Antibody swaps against a bacterial phosphoesterase

The binder, an antibody Fv, covers a surface of a bacterial phosphoesterase made mostly of loops, where charged and hydrophobic side chains mix. All structures and binding effects here are computed, not measured.

Target: MSDASLVIGLISDTHGQVRADVHRALGGVAFILHAGDVCGDEVLMELDLIAPTIAVRGNCDDPDHPRLVRAIERVERGVRIHVSHGHELGVPTVDRLLAAYDADVIVYGHTHRPLFARAGARLVVNPGAAGPRRFDIVPSVARLTIGAGGAVDVELVELSA

Starting design: VH: QVQLVQSGSELKKPGASVKVSCKASEYLFRNSFINWVKQAPGQGFEWMGWIKTLTGSTTYAQGFTGRFVFSLDTSVSTAYLQISSLKAEDTATYYCANSGGKGFQYWGQGTTVTVSS VL: DVVMTQTPPSLPVNPGEPASISCRSSQSLLDYDGDTQLHWYLQKPGQSPQLLIYKASNRASGVPDRFSGSGSGTDFTLKISWVEAEDVGVYFCSQGLEIPATFGGGTKLEIK

Folding the sequences together gives this model.
Amino acid sequence: MSDASLVIGLISDTHGQVRADVHRALGGVAFILHAGDVCGDEVLMELDLIAPTIAVRGNCDDPDHPRLVRAIERVERGVRIHVSHGHELGVPTVDRLLAAYDADVIVYGHTHRPLFARAGARLVVNPGAAGPRRFDIVPSVARLTIGAGGAVDVELVELSA
Amino acid sequence: QVQLVQSGSELKKPGASVKVSCKASEYLFRNSFINWVKQAPGQGFEWMGWIKTLTGSTTYAQGFTGRFVFSLDTSVSTAYLQISSLKAEDTATYYCANSGGKGFQYWGQGTTVTVSS
Amino acid sequence: DVVMTQTPPSLPVNPGEPASISCRSSQSLLDYDGDTQLHWYLQKPGQSPQLLIYKASNRASGVPDRFSGSGSGTDFTLKISWVEAEDVGVYFCSQGLEIPATFGGGTKLEIK
């Protein structure tokens, strides 16, 4: 089962906080992609306890941080994955993200608002903010599943605490 | 027109309980926050918290974490506010209001709870 | 908590004249979508509140053109270009960015 499917944890906008419920929500993922606004080394260290974590730089992050990159470009089971924070586009709309990046799955953050949008075979994903609670937003993460044939599915997981 | 309809006003004694209902249209109930807002006599508005209709997830404002309980009955698209151990200071009009990123779009008509000995 | 300061507390206006209500927040209300989470409500006598303006400048459905909202950051204004008798009531600003949601103290609009 697990060799037939690859599950990737998607998290964003932790703002210096890893909620305890993140350990449940991202349990069993192969690795974690953090879409920026990490806002502290302690976040990366705690996520590493769950799975190997790769993170992009957001607008609150130290531009010289050695573990943060501007963007992630990966190919997993033939699926091209792009991760960036989205603040580089000003207001990161689905149309702007699709125009800016040539990938099968585009993961971003910044807005704190979860979003899953399909454009043909392409998928745009914001896992939401996992950190501080804001009005009209429940903290969340996402689980990205890539099947053996490259089929892509995404699941939003809301955080209770 | 889409509406939030609340239960009728109540006169209660200190120490009693009250349960206010807020029936929403199925459209509003499908994916929104039902907020509860207190307006004491002669006062402004105080946000009490919300319940998310899709998941039942609750958030309470700090002054409303004890005697106040939000709940749902999804079979009848209804949210509830229960106040236990009523005090005189609970005398107010209580509103339900939906939200989802564009402020409190619709408000119930209000339920006045009067607590007197 | 975000503090909302609203002025004036009372606004007597002659029919047909313009009215202007000010709201100031203790912090910026700009969200990361680029929207300003400042909203205006009217509570007419004996009624529940109704939404007038959302996200600083957008009129809610059914609200007449004579109502407009403006401002950004921390300073916001509601304008009524021509006051009518039906506009009587208490106007409130509110922020919907942070928990808890918070409201201005209200402006009672009255016809002179």
């Amino acid at each position: 089962m697990s060799d037939a499917s690859l599950v990737i944890g998607l998290i964003s906008d932790t703002h210096g906080q890893v909620r305890a419920d993140v350990h449940r929500a991202l349990g069993g993922v192969a690795f974690i992609l953090h879409a920026g606004d990490v806002c502290g080394d302690e976040v990366l260290m705690e996520l590493d306890l769950i799975a190997p974590t790769i993170a992009v730089r957001g607008n609150c992050d130290d531009p010289d941080h050695p573990r943060l990159v501007r963007a992630i470009e990966r190919v997993e089971r033939g699926v091209r994955i792009h991760v960036s924070h989205g603040h580089e586009l000003g207001v990161p709309t689905v149309d702007r993200l699709l125009a800016a990046y040539d990938a099968d799955v585009i993961v971003y953050g910044h807005t704190h608002r979860p979003l899953f949008a399909r454009a043909g075979a392409r998928l745009v994903v914001n896992p939401g903010a996992a950190g501080p609670r804001r009005f009209d937003i429940v903290p969340s993460v996402a689980r990205l599943t890539i099947g053996a044939g490259g089929a892509v599915d995404v699941e939003l997981v809301e955080l209770s605490a | 027109q889409v509406q939030l309809v609340q239960s009728g006003s109540e006169l209660k004694k200190p120490g009693a309980s009250v349960k206010v209902s807020c029936k929403a249209s199925e459209y509003l109930f499908r994916n929104s926050f039902i907020n509860w807002v207190k307006q004491a006599p002669g006062q402004g508005f105080e946000w009490m918290g919300w319940i998310k209709t899709l998941t039942g997830s609750t958030t309470y404002a700090q002054g409303f974490t004890g005697r106040f309980v939000f709940s749902l009955d999804t079979s009848v698209s209804t949210a509830y506010l229960q106040i236990s151990s009523l005090k005189a200071e609970d005398t107010a009009t209580y509103y339900c209001a939906n939200s989802g990123g564009k402020g409190f779009q619709y408000w119930g008509q209000g339920t006045t709870v009067t607590v007197s000995s | 908590d975000v503090v909302m300061t609203q002025t004036p507390p009372s606004l007597p206006v002659n029919p047909g004249e313009p009215a202007s209500i000010s709201c100031r927040s203790s912090q910026s209300l700009l969200d990361y979508d680029g929207d300003t989470q400042l909203h205006w409500y009217l509570q007419k006598p004996g009624q529940s509140p109704q939404l007038l303006i959302y996200k600083a400048s957008n009129r809610a459905s059914g609200v007449p053109d004579r109502f407009s909202g403006s401002g950004s950051g921390t300073d916001f204004t509601l304008k009524i270009s021509w006051v009518e008798a039906e506009d009587v009531g208490v106007y409130f600003c509110s922020q919907g960015l942070e928990i808890p949601a918070t409201f201005g103290g209200g402006t009672k609009l009255e016809i002179k």

Numbering is sequential along each chain. Binder residues are marked VH or VL; unmarked residues are the target's. Each variant is compared with the parent sequence, the best design so far.

Problem. Would VH F33W + VH G100Q + VL D33P + VL G96L make the binder better?

Solution. Probably not; it looks far worse. No reliable pose emerges. Proline cannot keep VL D33's salt bridge to R113, and the other swaps add bulk beside D136 and F135, but the blame cannot be apportioned.

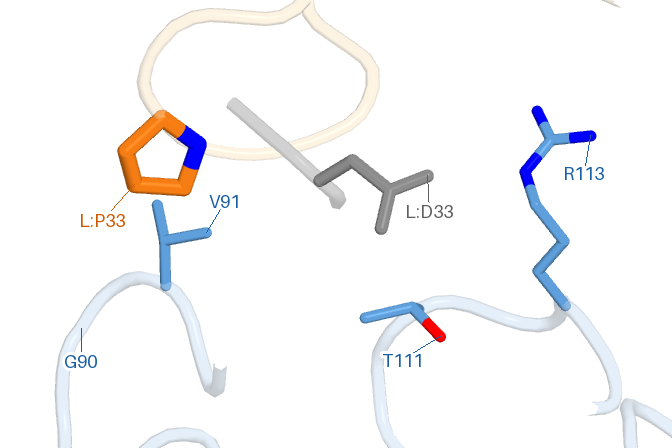
VL D33P overlaid on the parent pose near T111 and R113, with the old side chain gray, the new orange and target residues blue. Each close-up shows one of several predicted models, with close polar atoms joined by dashes; some don't hold up in repeat predictions, and the text doesn't count them.

Problem. Indicate whether VH S57E + VH G100V + VL Q37E + VL G96A raises, lowers or preserves binding.

Solution. It lowers predicted binding sharply. All four original residues only graze the target, and the variant finds no clear placement, so contacts leave the loss unexplained.

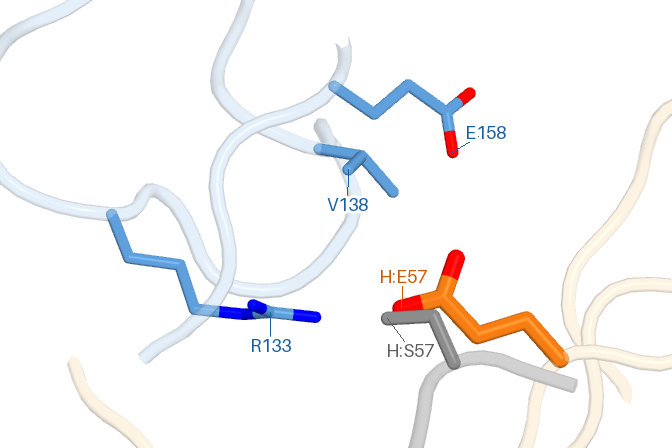
VH S57E with R133, V138 and E158.

Problem. Does VH S99I bring about stronger binding than the parent's?

Solution. No, modelled binding weakens greatly. This CDR-H3 serine hydrogen-bonds to D136. Isoleucine has no hydroxyl and would put a branched hydrocarbon beside a carboxylate, plausibly why the pose becomes uncertain.

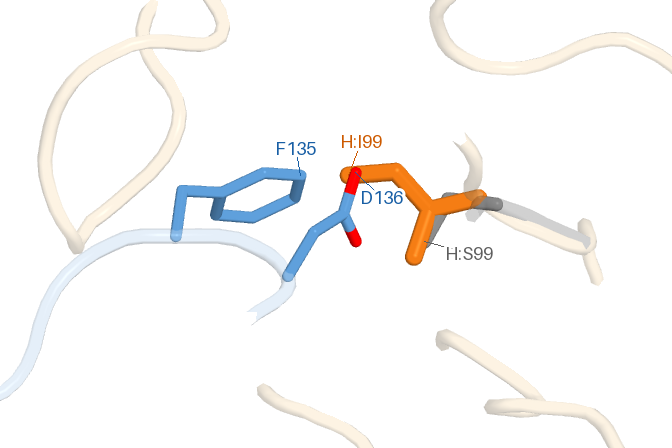
VH S99I overlaid on the parent pose near F135 and D136.

Problem. How does VL Y32N + VL D33F + VL L97E + VL E98Y look for binding?

Solution. Very poor; predicted binding deteriorates and no dependable pose remains. CDR-L1 gives up both the ring lying against H110, T111 and H112 and the acid paired with R113. Either could matter, as could the CDR-L3 swaps beside F135.

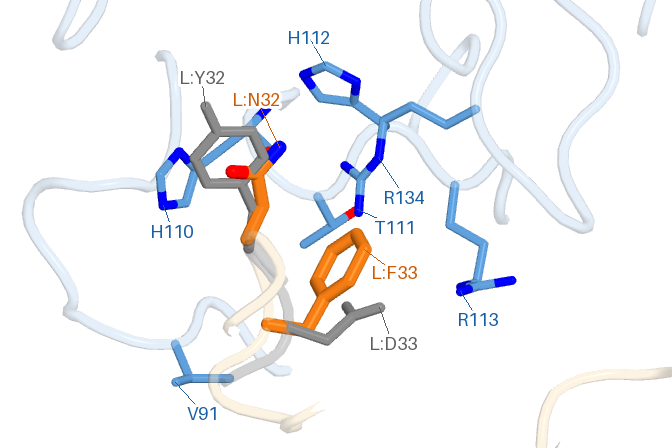
VL D33F and VL Y32N overlaid on the parent pose near H110, T111, H112 and R113.

Problem. Say what VH F33L + VH N35R + VL D33E + VL L97K does to the interaction.

Solution. It is predicted to loosen it severely, leaving the placement unresolved. VH F33's ring no longer covers D136 and V138, and new positive charges arrive near F135, which may suit an arginine-bearing loop poorly.

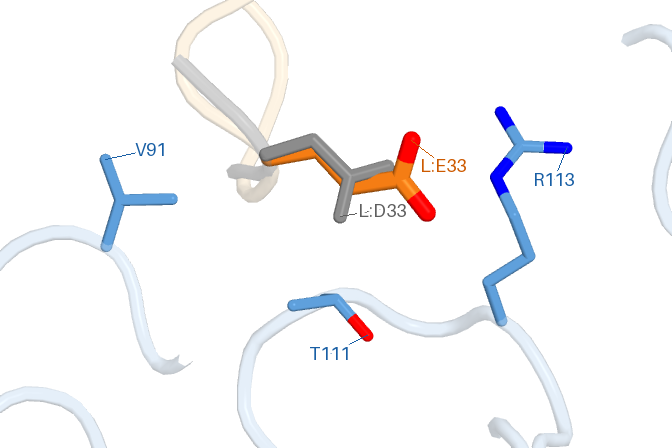
VL D33E overlaid on the parent pose near V91, T111 and R113.

Problem. Does VH F33V + VH S57R + VL L97M + VL I99P leave the target bound more firmly?

Solution. No, far less firmly in the model, which settles on no pose. VL I99 lies along R133, R134 and F135, and VL L97 bonds backbone to backbone with F135. Proline might distort this stretch, though shrinking VH F33 is another suspect.

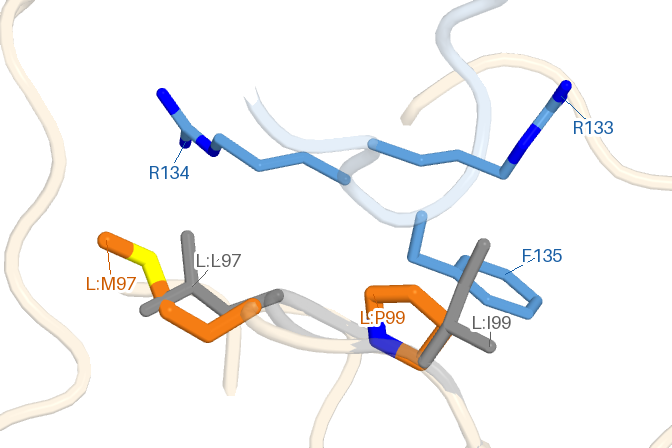
VL I99P and VL L97M overlaid on the parent pose near R133, R134 and F135.

Problem. Would VH K52S make the binder better?

Solution. Probably not; it looks much worse, with no trustworthy pose. This CDR-H2 lysine forms a salt bridge with E158. Serine likely fails by removing that link while being too short to offer another contact.

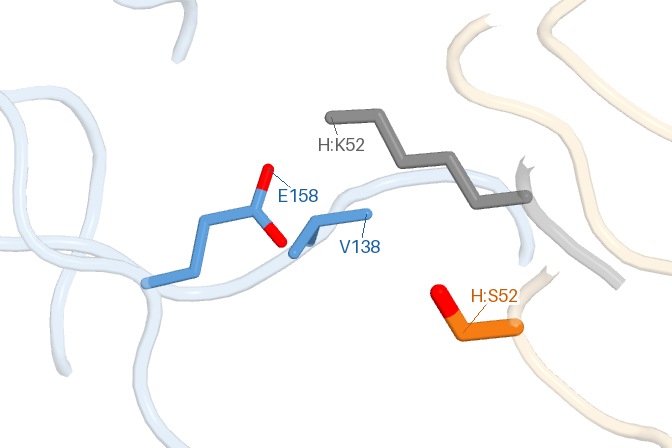
VH K52S with V138 and E158.

Problem. Indicate whether VH K52F + VH G100N + VL G96S + VL E98Y raises, lowers or preserves binding.

Solution. It raises predicted binding, and becomes the parent sequence. VH F52 trades the salt bridge for contact with R113, P114 and V138, whose nonpolar portions suit a ring. Three glancing contacts become substantial: VH N100 hydrogen-bonds to R113, VL S96 meets F135, and VL Y98 rests against R134.

Elsewhere, VH N31 bonds to P114's backbone and VH F33 reaches R113 and I137, while VL Y32 leaves H110, T111 and H112. No swap earns sole credit, but the salt bridge appears replaceable.

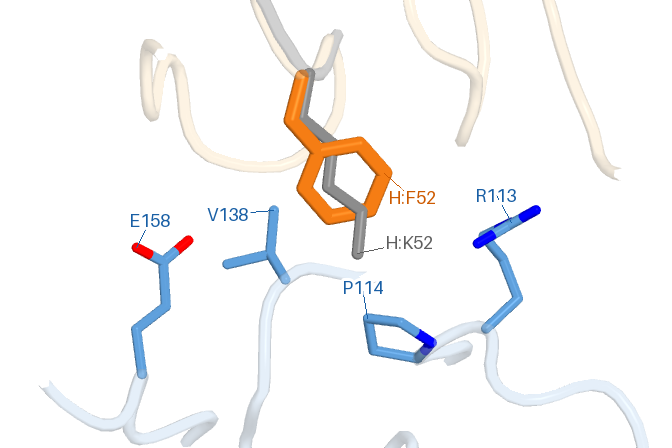
VH K52F, with the old binder overlaid on the new pose, near R113, P114, V138 and E158.

Problem. Does VH N31P + VH F33L + VH F52P + VH T59I bring about stronger binding?

Solution. No, computed binding falls steeply and the pose is indeterminate. The variant removes the amide bonded to P114 and both rings flanking V138, and its prolines may also bend the binder's loops.

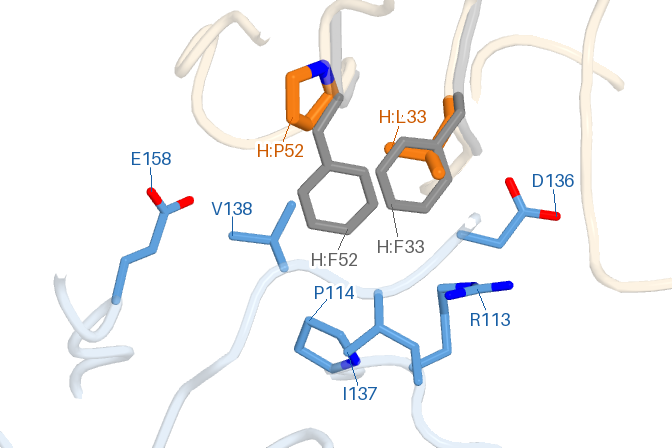
VH F33L and VH F52P overlaid on the parent pose near R113, P114, D136 and V138.

Problem. How does VL Y32F look for binding?

Solution. Poor; predicted binding deteriorates. Without its hydroxyl, the ring keeps H15 and adds P132 and R134, while VH F33 loses R113. These contacts do not clearly explain the decline.

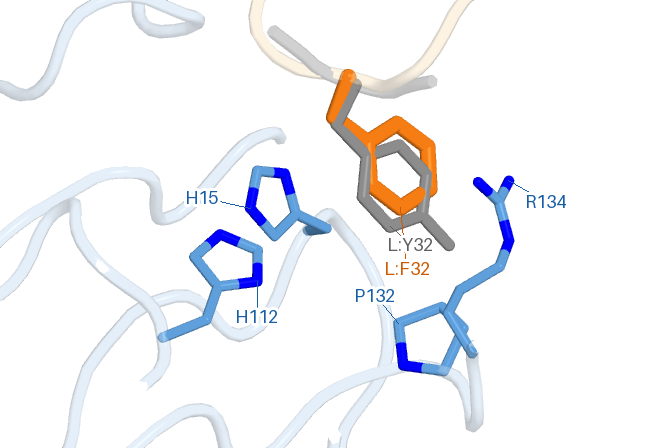
VL Y32F with H15, P132 and R134.

Problem. Say what VH F33P + VH S99T + VL Y32D + VL Y98E does to the interaction.

Solution. It loosens the modelled interaction drastically, and no convincing pose survives. Aromatic rings vanish from beside V138, H15 and R134. Threonine retains a hydroxyl that might reach D136, but its own effect is hidden among these losses.

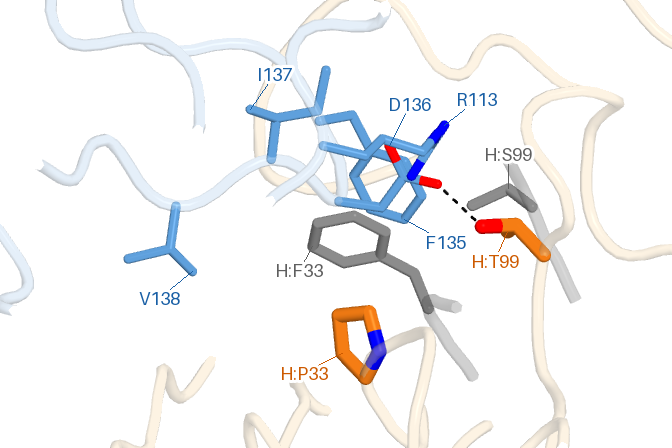
VH F33P and VH S99T with R113, D136, I137 and V138.

Problem. Does VH N35Y + VH L54I + VH F104L + VL I99M leave the target bound more firmly?

Solution. No, much less firmly by prediction, with the placement in doubt. VH L54 touches P114, and the other positions border F135. Reshaping that pocket may spoil its fit even with hydrophobic replacements.

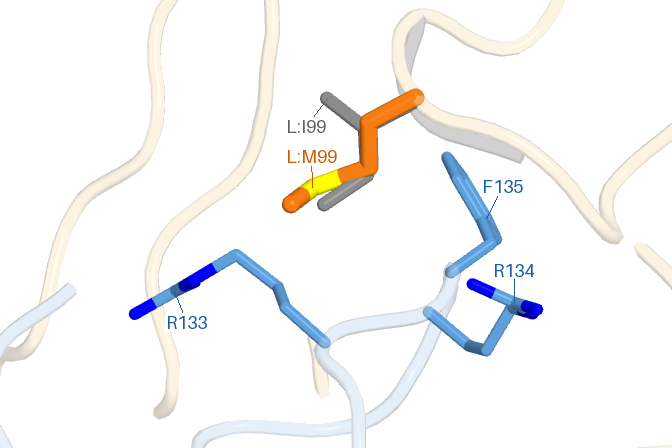
VL I99M overlaid on the parent pose near R133, R134 and F135.

Problem. Would VH F29L make the binder better?

Solution. Probably, yes, and the swap is carried forward. Neither side chain holds a steady contact with the target, so the predicted gain may be indirect, perhaps through the shape of CDR-H1.

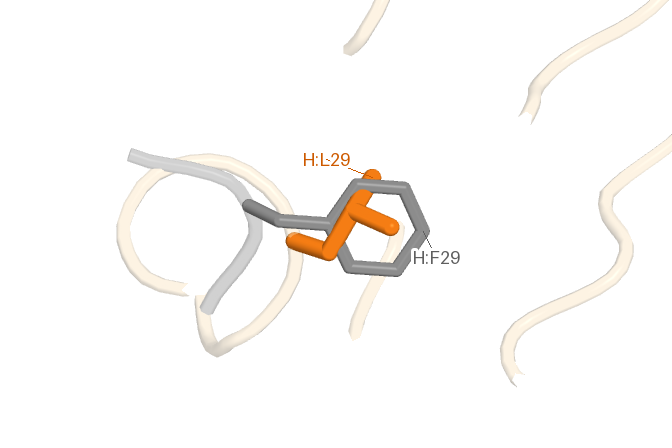
VH F29L, with no target residue near enough to draw.

Problem. Indicate whether VH F33K + VH T55V + VL S96A + VL Y98L raises, lowers or preserves binding.

Solution. It lowers predicted binding greatly, with no secure pose. Valine cannot make VH T55's hydrogen bond to E158, and lysine puts charge where a ring covers I137 and V138 as well as D136. Both are plausible costs.

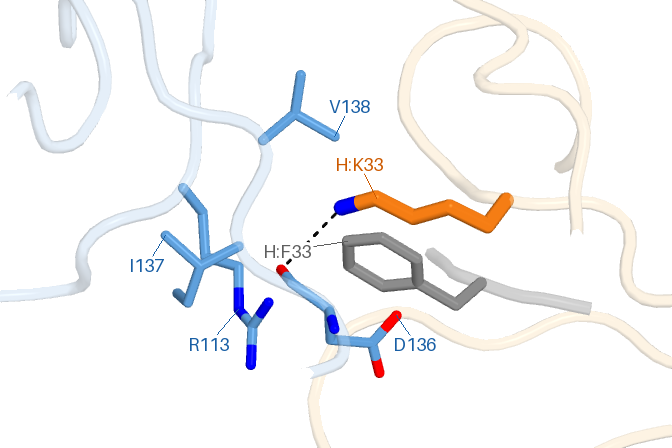
VH F33K with R113, D136, I137 and V138.

Problem. Does VH F33R + VH F52W + VH F104M + VL L97A bring about stronger binding?

Solution. No, expected binding weakens markedly and the model cannot place the binder reliably. The phenylalanines against D136, P114 and F135 all change shape, so a poorer fit is plausible, though no culprit is isolated.

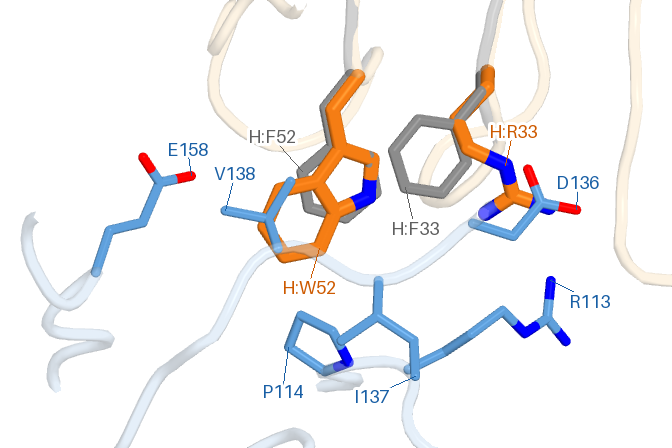
VH F33R and VH F52W overlaid on the parent pose near P114, D136, I137 and V138.

Problem. How does VH I34M + VH Q105E + VL Y32F + VL Q37Y look for binding?

Solution. Promising: predicted binding improves, and all four swaps stay. Only VL F32 steadily touches the target, at H15 as the tyrosine did. Elsewhere, VH N100 regains its hydrogen bond to R113 and VL D31 forms a salt bridge with R134, suggesting indirect effects. VL Y32F hurt alone in an earlier parent, so it is either context-dependent or outweighed here.

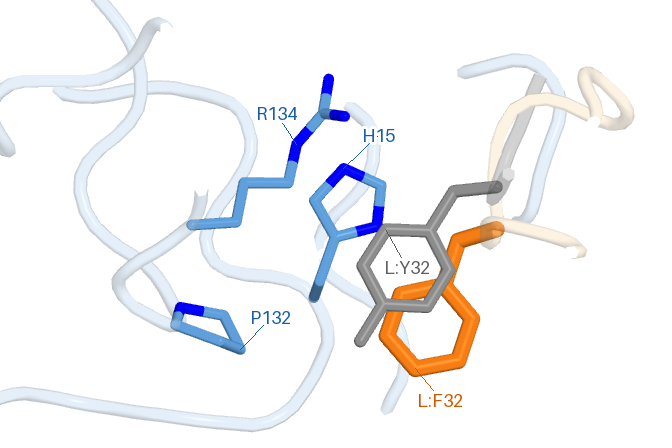
VL Y32F with H15, P132 and R134.

This variant is the best overall, with a confidently modelled interface and predicted binding far better than the start's. It carries VH F29L + I34M + K52F + G100N + Q105E and VL Y32F + Q37Y + G96S + E98Y.

Final design: VH: QVQLVQSGSELKKPGASVKVSCKASEYLLRNSFMNWVKQAPGQGFEWMGWIFTLTGSTTYAQGFTGRFVFSLDTSVSTAYLQISSLKAEDTATYYCANSNGKGFEYWGQGTTVTVSS VL: DVVMTQTPPSLPVNPGEPASISCRSSQSLLDFDGDTYLHWYLQKPGQSPQLLIYKASNRASGVPDRFSGSGSGTDFTLKISWVEAEDVGVYFCSQSLYIPATFGGGTKLEIK

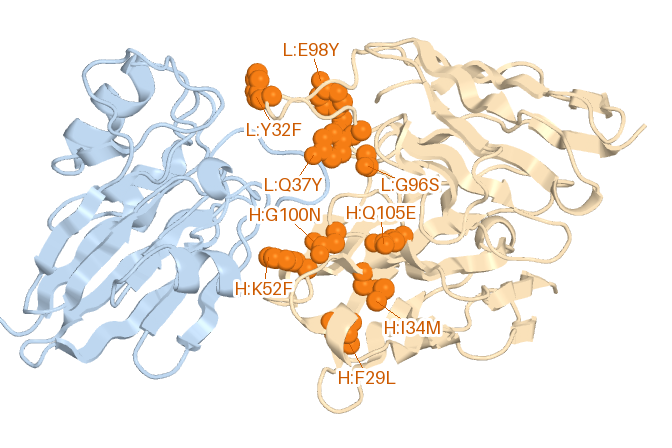
The final complex, target pale blue and binder pale orange, with side chains that differ from the start as orange spheres.

The predictions favor enclosing F135 with aromatic and small or aliphatic side chains: VH W47, W50 and F104, and VL S96, I99 and A101, with VL L97 supplying a backbone bond. D136 suits a small hydroxyl at VH S99 and the backbone of VH G101. The patch spanning P114, I137 and V138 suits hydrophobic cover from VH F33, F52 and L54.

Around this core, the models favor polar partners: VH N31 for P114's backbone, VH N100 for R113, the hydroxyls of VH T55 and S57 for E158, and the acid VL D31 for R134. They disfavor isoleucine at VH 99 and serine at VH 52. Replacing VH F33, introducing proline or remodelling the F135 pocket also looks risky, although those changes appear only in combination with others.